# Tuning a minibinder against diphthine--ammonia ligase

The target is diphthine--ammonia ligase from the DPANN group.

Target sequence: MRIGALFSGGKDSMIALDWLEKRGHDIVCLLTVISESDESYMFHFPNVEWTAKQAEALKIPQLIRKTKGVKEEELEDLKELIKEAKEKYSIEAVSAGALASSYQRDRVVKICNELGLVSFTPYWQHNDGNYMKIVLDSGYEIILVGVFADGLTADLLGRRLDVGLLQKLKEIKKKTGIHLAGEGGEYETFVLDGPMFRKRLEIVDSEIVKERNSAVLKIKEIILIDK

Starting binder: NYGVPRELMTYAERRALMYVEMAQQELRDDGFSTEVDLSVVDSDDDDELDLNDNSRAGRLRRYQRRLRRFQRRMQRFMQQRQQ

The predicted pose of the binder on its target:
Amino acid sequence: MRIGALFSGGKDSMIALDWLEKRGHDIVCLLTVISESDESYMFHFPNVEWTAKQAEALKIPQLIRKTKGVKEEELEDLKELIKEAKEKYSIEAVSAGALASSYQRDRVVKICNELGLVSFTPYWQHNDGNYMKIVLDSGYEIILVGVFADGLTADLLGRRLDVGLLQKLKEIKKKTGIHLAGEGGEYETFVLDGPMFRKRLEIVDSEIVKERNSAVLKIKEIILIDK
Amino acid sequence: NYGVPRELMTYAERRALMYVEMAQQELRDDGFSTEVDLSVVDSDDDDELDLNDNSRAGRLRRYQRRLRRFQRRMQRFMQQRQQ
């Protein structure tokens, strides 16, 4: 099927579209909503403006739509973005990285039904321990770019999500109850490289922006590197 | 919540509240009650088996867990500001 992939730049949207590509689907465009508000229920991703560099590295066209991030209005912006993808790229389906949030999944499913499209959420309801193993074994280079929960500190920012970091996340989970995959909004990720990337991303300028109980690695410059 | 004006909340606190509100809406979407017995103690031993569960019971547990975490964070904030 011709797939429009909802794409935040993080691990979950990337792993979902990778799963579909490996099963013979054609990822014909990336669909990114950029919120003007940090309070968007659906679109609150740090560094989302840098998804254009990921799209370039993937050699996949990207459609971008801005939203004010108001709860009900943002769903209309999402619907218009998907409708544009249907018109421009003849998409037949939409992919999403949702694991457990029925809020997000059901609203994507509803929009797809209204537009006569299939909705794919490949890892929906997947066990979180097994999912993190799949992520680590996927060949994607993934870093943490946001920490927003007790036990997650700024020194984790920029670290690669590998076996060592996963072990540390398991220890933090025992103390504070975070979701290992960050489904509760505990952390955010950014993908730098992997099997579908034709070039890799290298962050060459960034800063850590802190509040008393959160931190974000704000990317300021990315270059593409031949691989 | 604890009566903290939104403009005094950090991004992480507003983000935690957004996740509580999403879980609450998930319960309302299925017609479940959103009233929560806050005397229930969060146990590290058994909660994670159902974090991805979208049955009625699983959605309620996710809401309760997110709500308790938000409330603990706001309690610490309010204690620090009273100094």
């Amino acid at each position: 099927m011709r797939i429009g992939a909802l794409f935040s730049g993080g691990k979950d949207s990337m792993i979902a579209l990778d799963w579909l590509e490996k099963r013979g689907h054609d990822i014909v465009c990336l669909l990114t909503v950029i919120s003007e508000s940090d309070e968007s229920y659906m679109f609150h991703f740090p560094n989302v403006e840098w998804t254009a560099k990921q799209a370039e590295a993937l050699k996949i066209p990207q459609l971008i739509r801005k939203t004010k991030g108001v709860k009900e209005e943002e769903l209309e912006d999402l619907k218009e973005l998907i409708k544009e993808a249907k018109e421009k790229y003849s998409i037949e389906a939409v992919s999403a990285g949702a694991l457990a949030s029925s809020y997000q999944r059901d609203r994507v499913v509803k929009i797809c039904n209204e537009l006569g499209l299939v909705s794919f959420t490949p890892y929906w309801q997947h066990n979180d321990g097994n999912y993190m193993k799949i992520v680590l074994d996927s060949g994607y280079e993934i870093i943490l770019v946001g920490v927003f929960a007790d036990g997650l500190t700024a020194d984790l920012l920029g670290r690669r999500l590998d076996v060592g970091l996963l072990q540390k996340l398991k220890e933090i989970k025992k103390k504070t109850g975070i979701h290992l995959a960050g489904e509760g909004g505990e952390y955010e990720t950014f993908v730098l490289d992997g099997p579908m990337f034709r070039k890799r991303l290298e962050i060459v300028d960034s800063e850590i922006v802190k509040e008393r109980n959160s931190a974000v690695l704000k990317i300021k410059e990315i270059i593409l590197i031949d691989k | 919540n604890y009566g903290v004006p939104r403009e005094l909340m950090t991004y992480a606190e507003r983000r935690a509240l957004m996740y509580v509100e999403m879980a609450q809406q998930e319960l309302r979407d299925d017609g479940f009650s959103t009233e929560v017995d806050l005397s229930v103690v969060d146990s590290d031993d058994d909660d994670e088996l159902d974090l991805n569960d979208n049955s009625r019971a699983g959605r309620l547990r996710r809401y309760q867990r997110r709500l308790r975490r938000f409330q603990r964070r706001m309690q610490r904030f309010m204690q620090q500001r009273q100094q």

Every structure and outcome here is computed, and none is measured.

## Along binder helices 1 and 3

Q: Trial 1 makes D29→E in helix 1 and Y63→H in helix 3. What follows?

A: The modelled interface improves greatly, and both changes are kept. The starting binder cannot be placed reliably, whereas this one can. E29 forms a salt bridge with target R107 despite lying near target D106, and H63 only grazes target S102. Glutamate's longer reach may help, but neither change is tested alone.

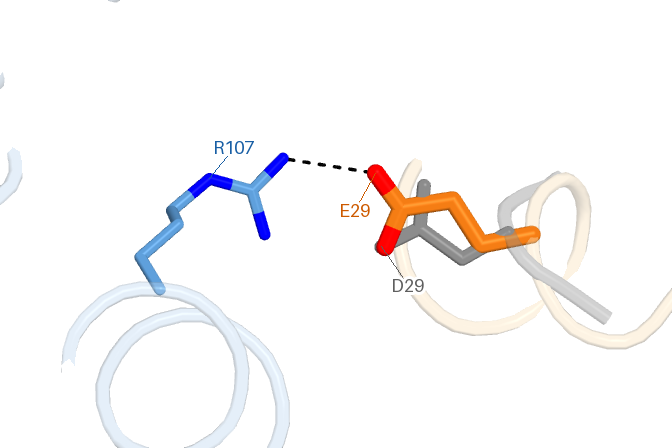
D29→E beside target R107, with the old side chain gray, the new one orange and target residues blue. Each close-up shows one of several predicted models, with close polar atoms joined by dashes; some don't hold up in repeat predictions, and the text doesn't count them.

Q: How does trial 2 fare with E13→H in helix 1 and R73→I in helix 3?

A: The pair is predicted to be deleterious. H13 loses glutamate's salt bridge to target R212 and hydrogen bond to target N213. I73 still rests against target E186, but its hydrocarbon side chain cannot bond to the target's G184 backbone.

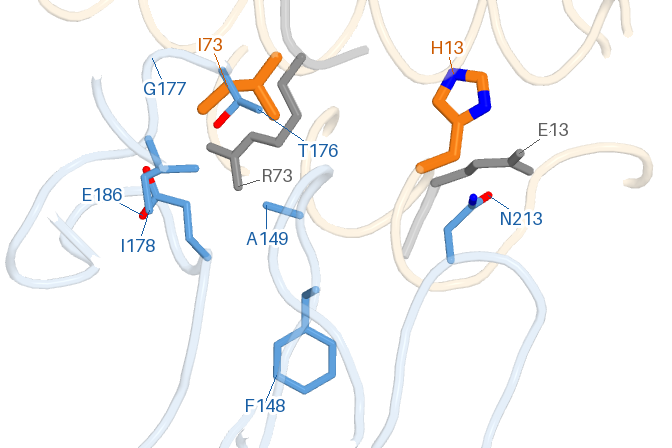
R73→I and E13→H with target F148, E186 and N213.

Q: What do M18→N in helix 1 and D47→E in helix 2 do in trial 3?

A: They are predicted to be beneficial and join the running best. N18 keeps methionine's contact with target Y41 but not H44, and E47 approaches the like-charged target D128. Neither explains the gain, which may come from new contacts between binder E26 and target S101, and binder R62 and target Q125.

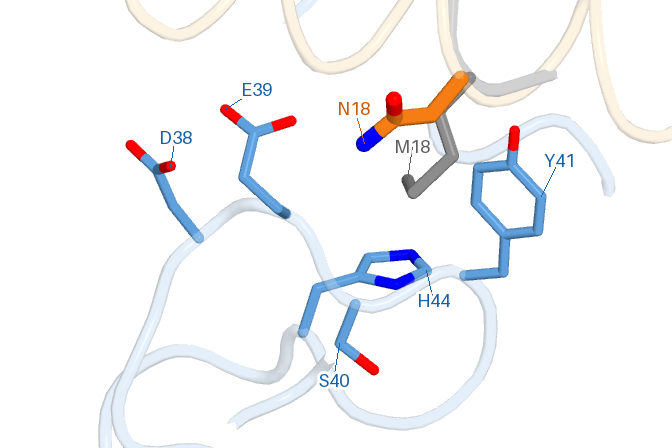
M18→N near target Y41 and H44.

Q: Trial 4 puts Y11→N and E29→Q into helix 1. What is the result?

A: The modelled interface deteriorates sharply. N11 retains the backbone hydrogen bond to target E211 but loses tyrosine's packing against target F148. Uncharged Q29 gives up the salt bridge to target R107. Either the ring or the charge could matter.

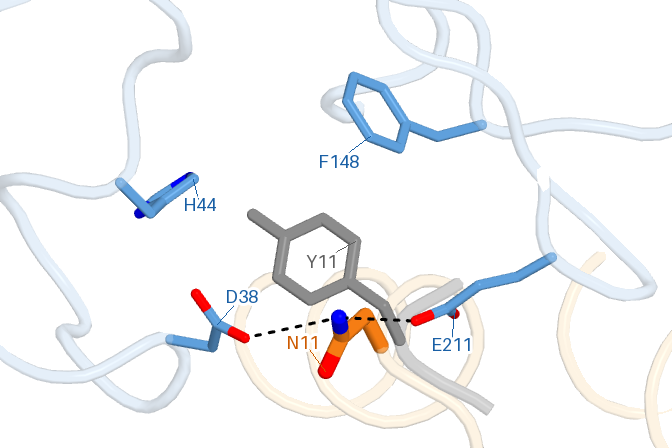
Y11→N among target D38, F148 and E211.

## Around target residues 183 to 186

Q: What comes of R66→M and F77→R, both in helix 3, in trial 5?

A: The prediction is strongly deleterious. M66 still touches target E183, but without arginine's salt bridge or its packing against target A100 and S101. R77 replaces a ring lying against target N213 with a positive charge near target R212, which probably repels it.

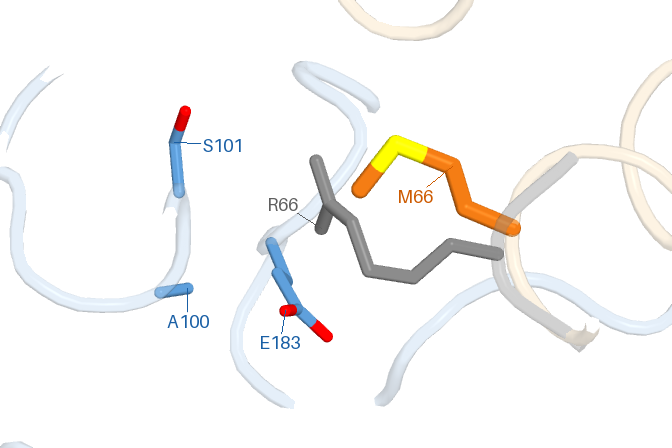
R66→M with target A100, S101 and E183.

Q: Trial 6 combines Y19→H in helix 1 with L51→D in helix 2. How does it compare?

A: The modelled interface deteriorates. H19 gains a hydrogen bond to the target's G184 backbone but loses contact with target H44 and G185. D51 trades leucine's packing against target Q125 and N127 for a hydrogen bond to the latter.

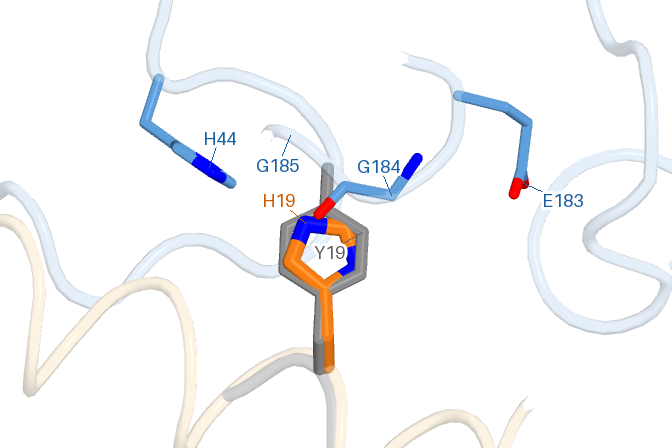
Y19→H beside target H44, G184 and G185.

Q: What if Y19→H comes with the loop change R6→K, as in trial 7?

A: This pair is predicted to be neutral, and the running best stands. K6 preserves the salt bridge to target E39, and H19 behaves as before. That points to L51→D as the likely liability in trial 6, perhaps through lost nonpolar packing.

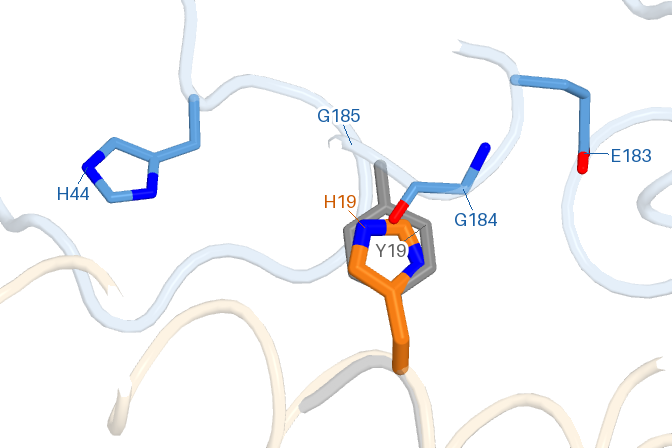
Y19→H with target H44 and E183 to G185.

Q: Trial 8 makes R73→T and R76→Y in helix 3. What is the effect?

A: The modelled interface holds about level, and neither change is kept. T73 merely brushes target F148, losing the bonds to target E186 and G184. Y76 rests against target D150 without arginine's salt bridge or its hydrogen bond to the target's T176 backbone. New contacts, including a salt bridge from binder E47 to target K173, may compensate.

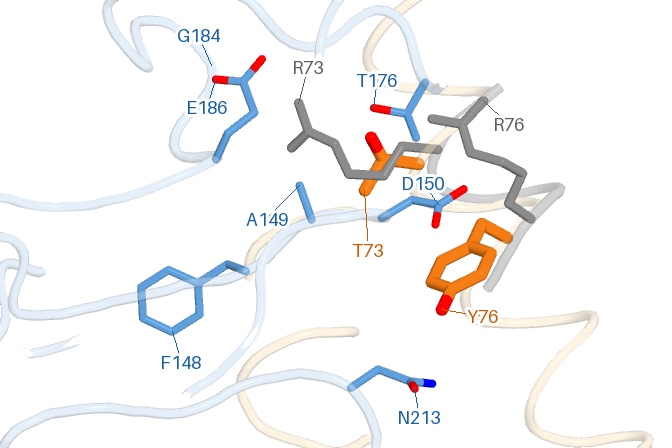
R73→T and R76→Y near target D150, T176 and E186.

Q: In trial 9, how do A12→Y in helix 1 and R73→N fare?

A: They are predicted to be strongly deleterious. N73 exchanges the salt bridge with target E186 for hydrogen bonds to the target backbone at F148 and D150. Y12 leaves target N213 for F148, E211, S214 and V216. Since trial 8 tolerates losing R73, bulk at binder position 12 is a plausible cause.

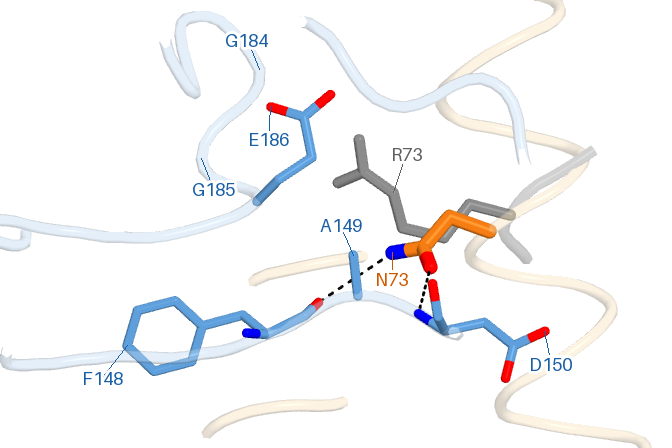
R73→N among target F148, A149, D150 and E186.

## Binder helix 1 and the target's loops

Q: Trial 10 changes helix 1 neighbours, E13→L and R14→Y. What happens?

A: The modelled interface deteriorates greatly. L13 has no lasting hold on target R212 or N213. Y14 lies against target D38 and E39 but cannot replace arginine's salt bridges to them, and binder R6 loses its bridge to that acidic patch too.

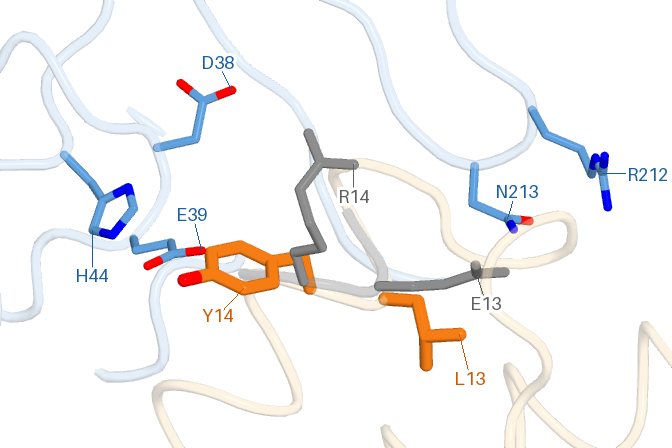
R14→Y and E13→L with target D38, E39, R212 and N213.

Q: What about E13→S and R76→K in trial 11?

A: The pair is predicted to be highly deleterious. The binder can no longer be placed reliably, so its new contacts are unknown. Serine lacks the charge that pairs with target R212, while lysine could in principle still pair with target D150, making E13→S the likelier cause.

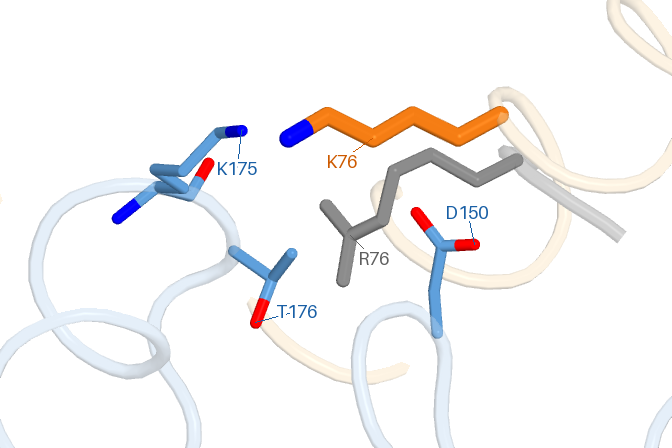
R76→K, overlaid on the earlier design's pose, near target D150, K175 and T176.

Q: Trial 12 introduces N18→L and E26→Y in helix 1. How does the design respond?

A: Its modelled interface deteriorates steeply. L18 extends its packing beyond target Y41 to E39, S40 and H44. Y26 touches target S102 but loses glutamate's hydrogen bonds to target S101 and the backbone of S102 and Y103. This site appears to suit a carboxylate, which can accept several hydrogen bonds at once.

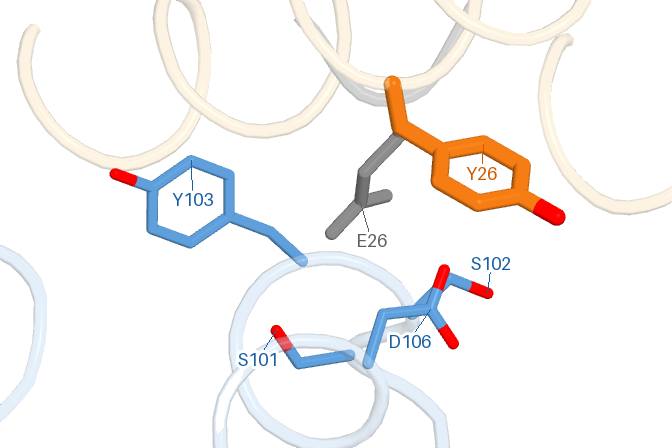
E26→Y beside target S101, S102 and Y103.

Q: Where do A12→I and L51→V lead in trial 13?

A: Together they are predicted to be strongly deleterious. I12 adds contacts with target F148 and S214, while binder T10 loses target R212 and N213. The shorter V51 reaches target N127 but no longer Q125. Crowding at one site and thinner packing at the other may both contribute.

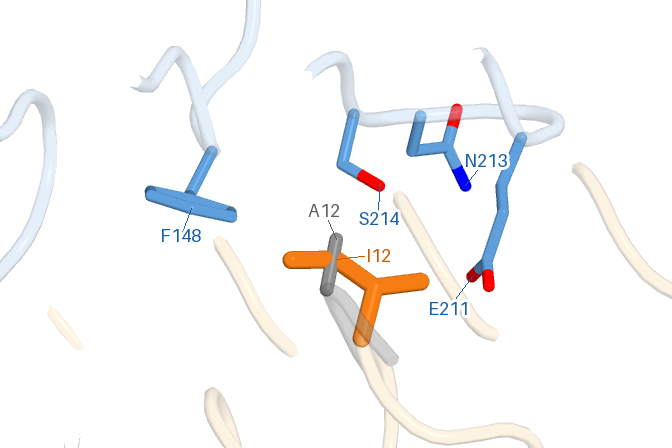
A12→I among target F148, N213 and S214.

Q: Trial 14 reverses charges with E21→K in helix 1 and R62→E in helix 3. What results?

A: The modelled interface deteriorates severely. K21 touches target Y41 without glutamate's hydrogen bond, and E62 loses arginine's hydrogen bond and packing with target Q125. Both partners are uncharged, so hydrogen-bond geometry may matter more than charge pairing.

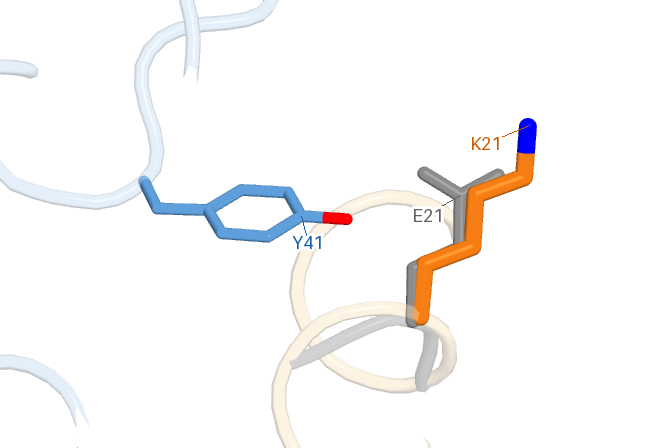
E21→K next to target Y41.

## Beside target R212 and N213

Q: How do A12→H and R76→T perform in trial 15?

A: They are predicted to be deleterious. H12 meets target F148 and S214 instead of N213, and T76 keeps only packing against target D150. Binder T10 loses contacts, as it does with each larger residue at position 12. It also does so in neutral trial 8, however, so that cannot be the whole explanation.

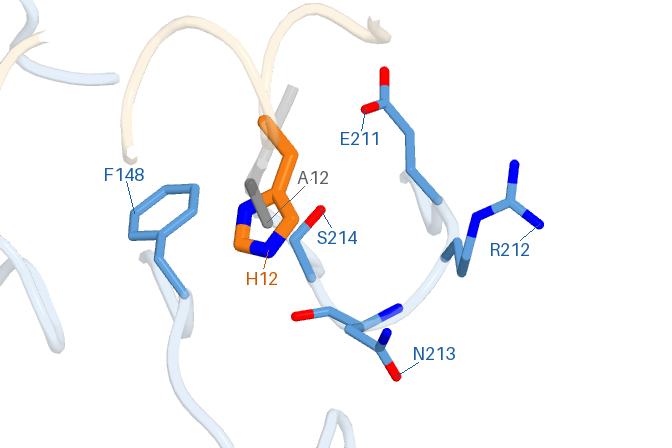
A12→H with target F148, N213 and S214.

Q: Trial 16 pairs E13→L with F77→L. What is the outcome?

A: The modelled interface deteriorates. L77 packs against target N213 as phenylalanine does, while L13 again loses the bonds to target R212 and N213. The drop is smaller than in trial 10, suggesting that R14→Y costs more than F77→L.

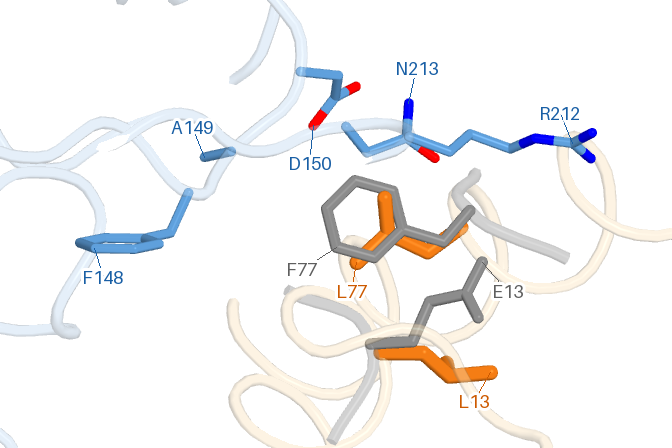
F77→L and E13→L near target F148, R212 and N213.

## What this target wants

The best design is that of trial 3, carrying D29→E, Y63→H, M18→N and D47→E. Its modelled interface is confidently placed and greatly improved over the start.

Final binder: NYGVPRELMTYAERRALNYVEMAQQELREDGFSTEVDLSVVDSDDDEELDLNDNSRAGRLRRHQRRLRRFQRRMQRFMQQRQQ

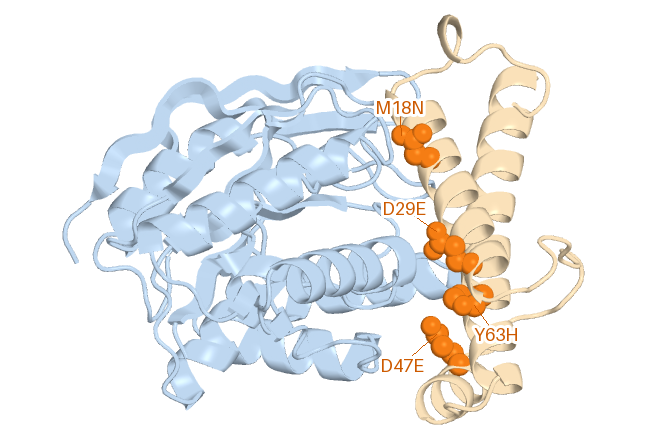
The whole complex, with the target pale blue, the binder pale orange and the changed side chains as orange spheres.

The predictions favor a helix 1 that complements the target's charges: glutamates at binder positions 13 and 29 for target R212 and R107, and arginine at 14 for target D38 and E39. Binder R15, never varied, pairs with target E188, and either arginine or lysine serves at loop position 6. They also favor an aromatic residue at binder position 11, a small one at 12, and glutamates at 21 and 26 for hydrogen bonding.

In the other binder helices, the preferred design keeps L51 and R62 against target Q125, R66 paired with target E183, and a nonpolar residue at position 77. Binder R73 and R76 form salt bridges but appear replaceable in at least one combination.

The predictions argue against enlarging binder A12, removing the acid at binder 13 or 26, shortening binder L51, or adding positive charge near target R212. Because the changes come in pairs, each single-position preference remains an inference.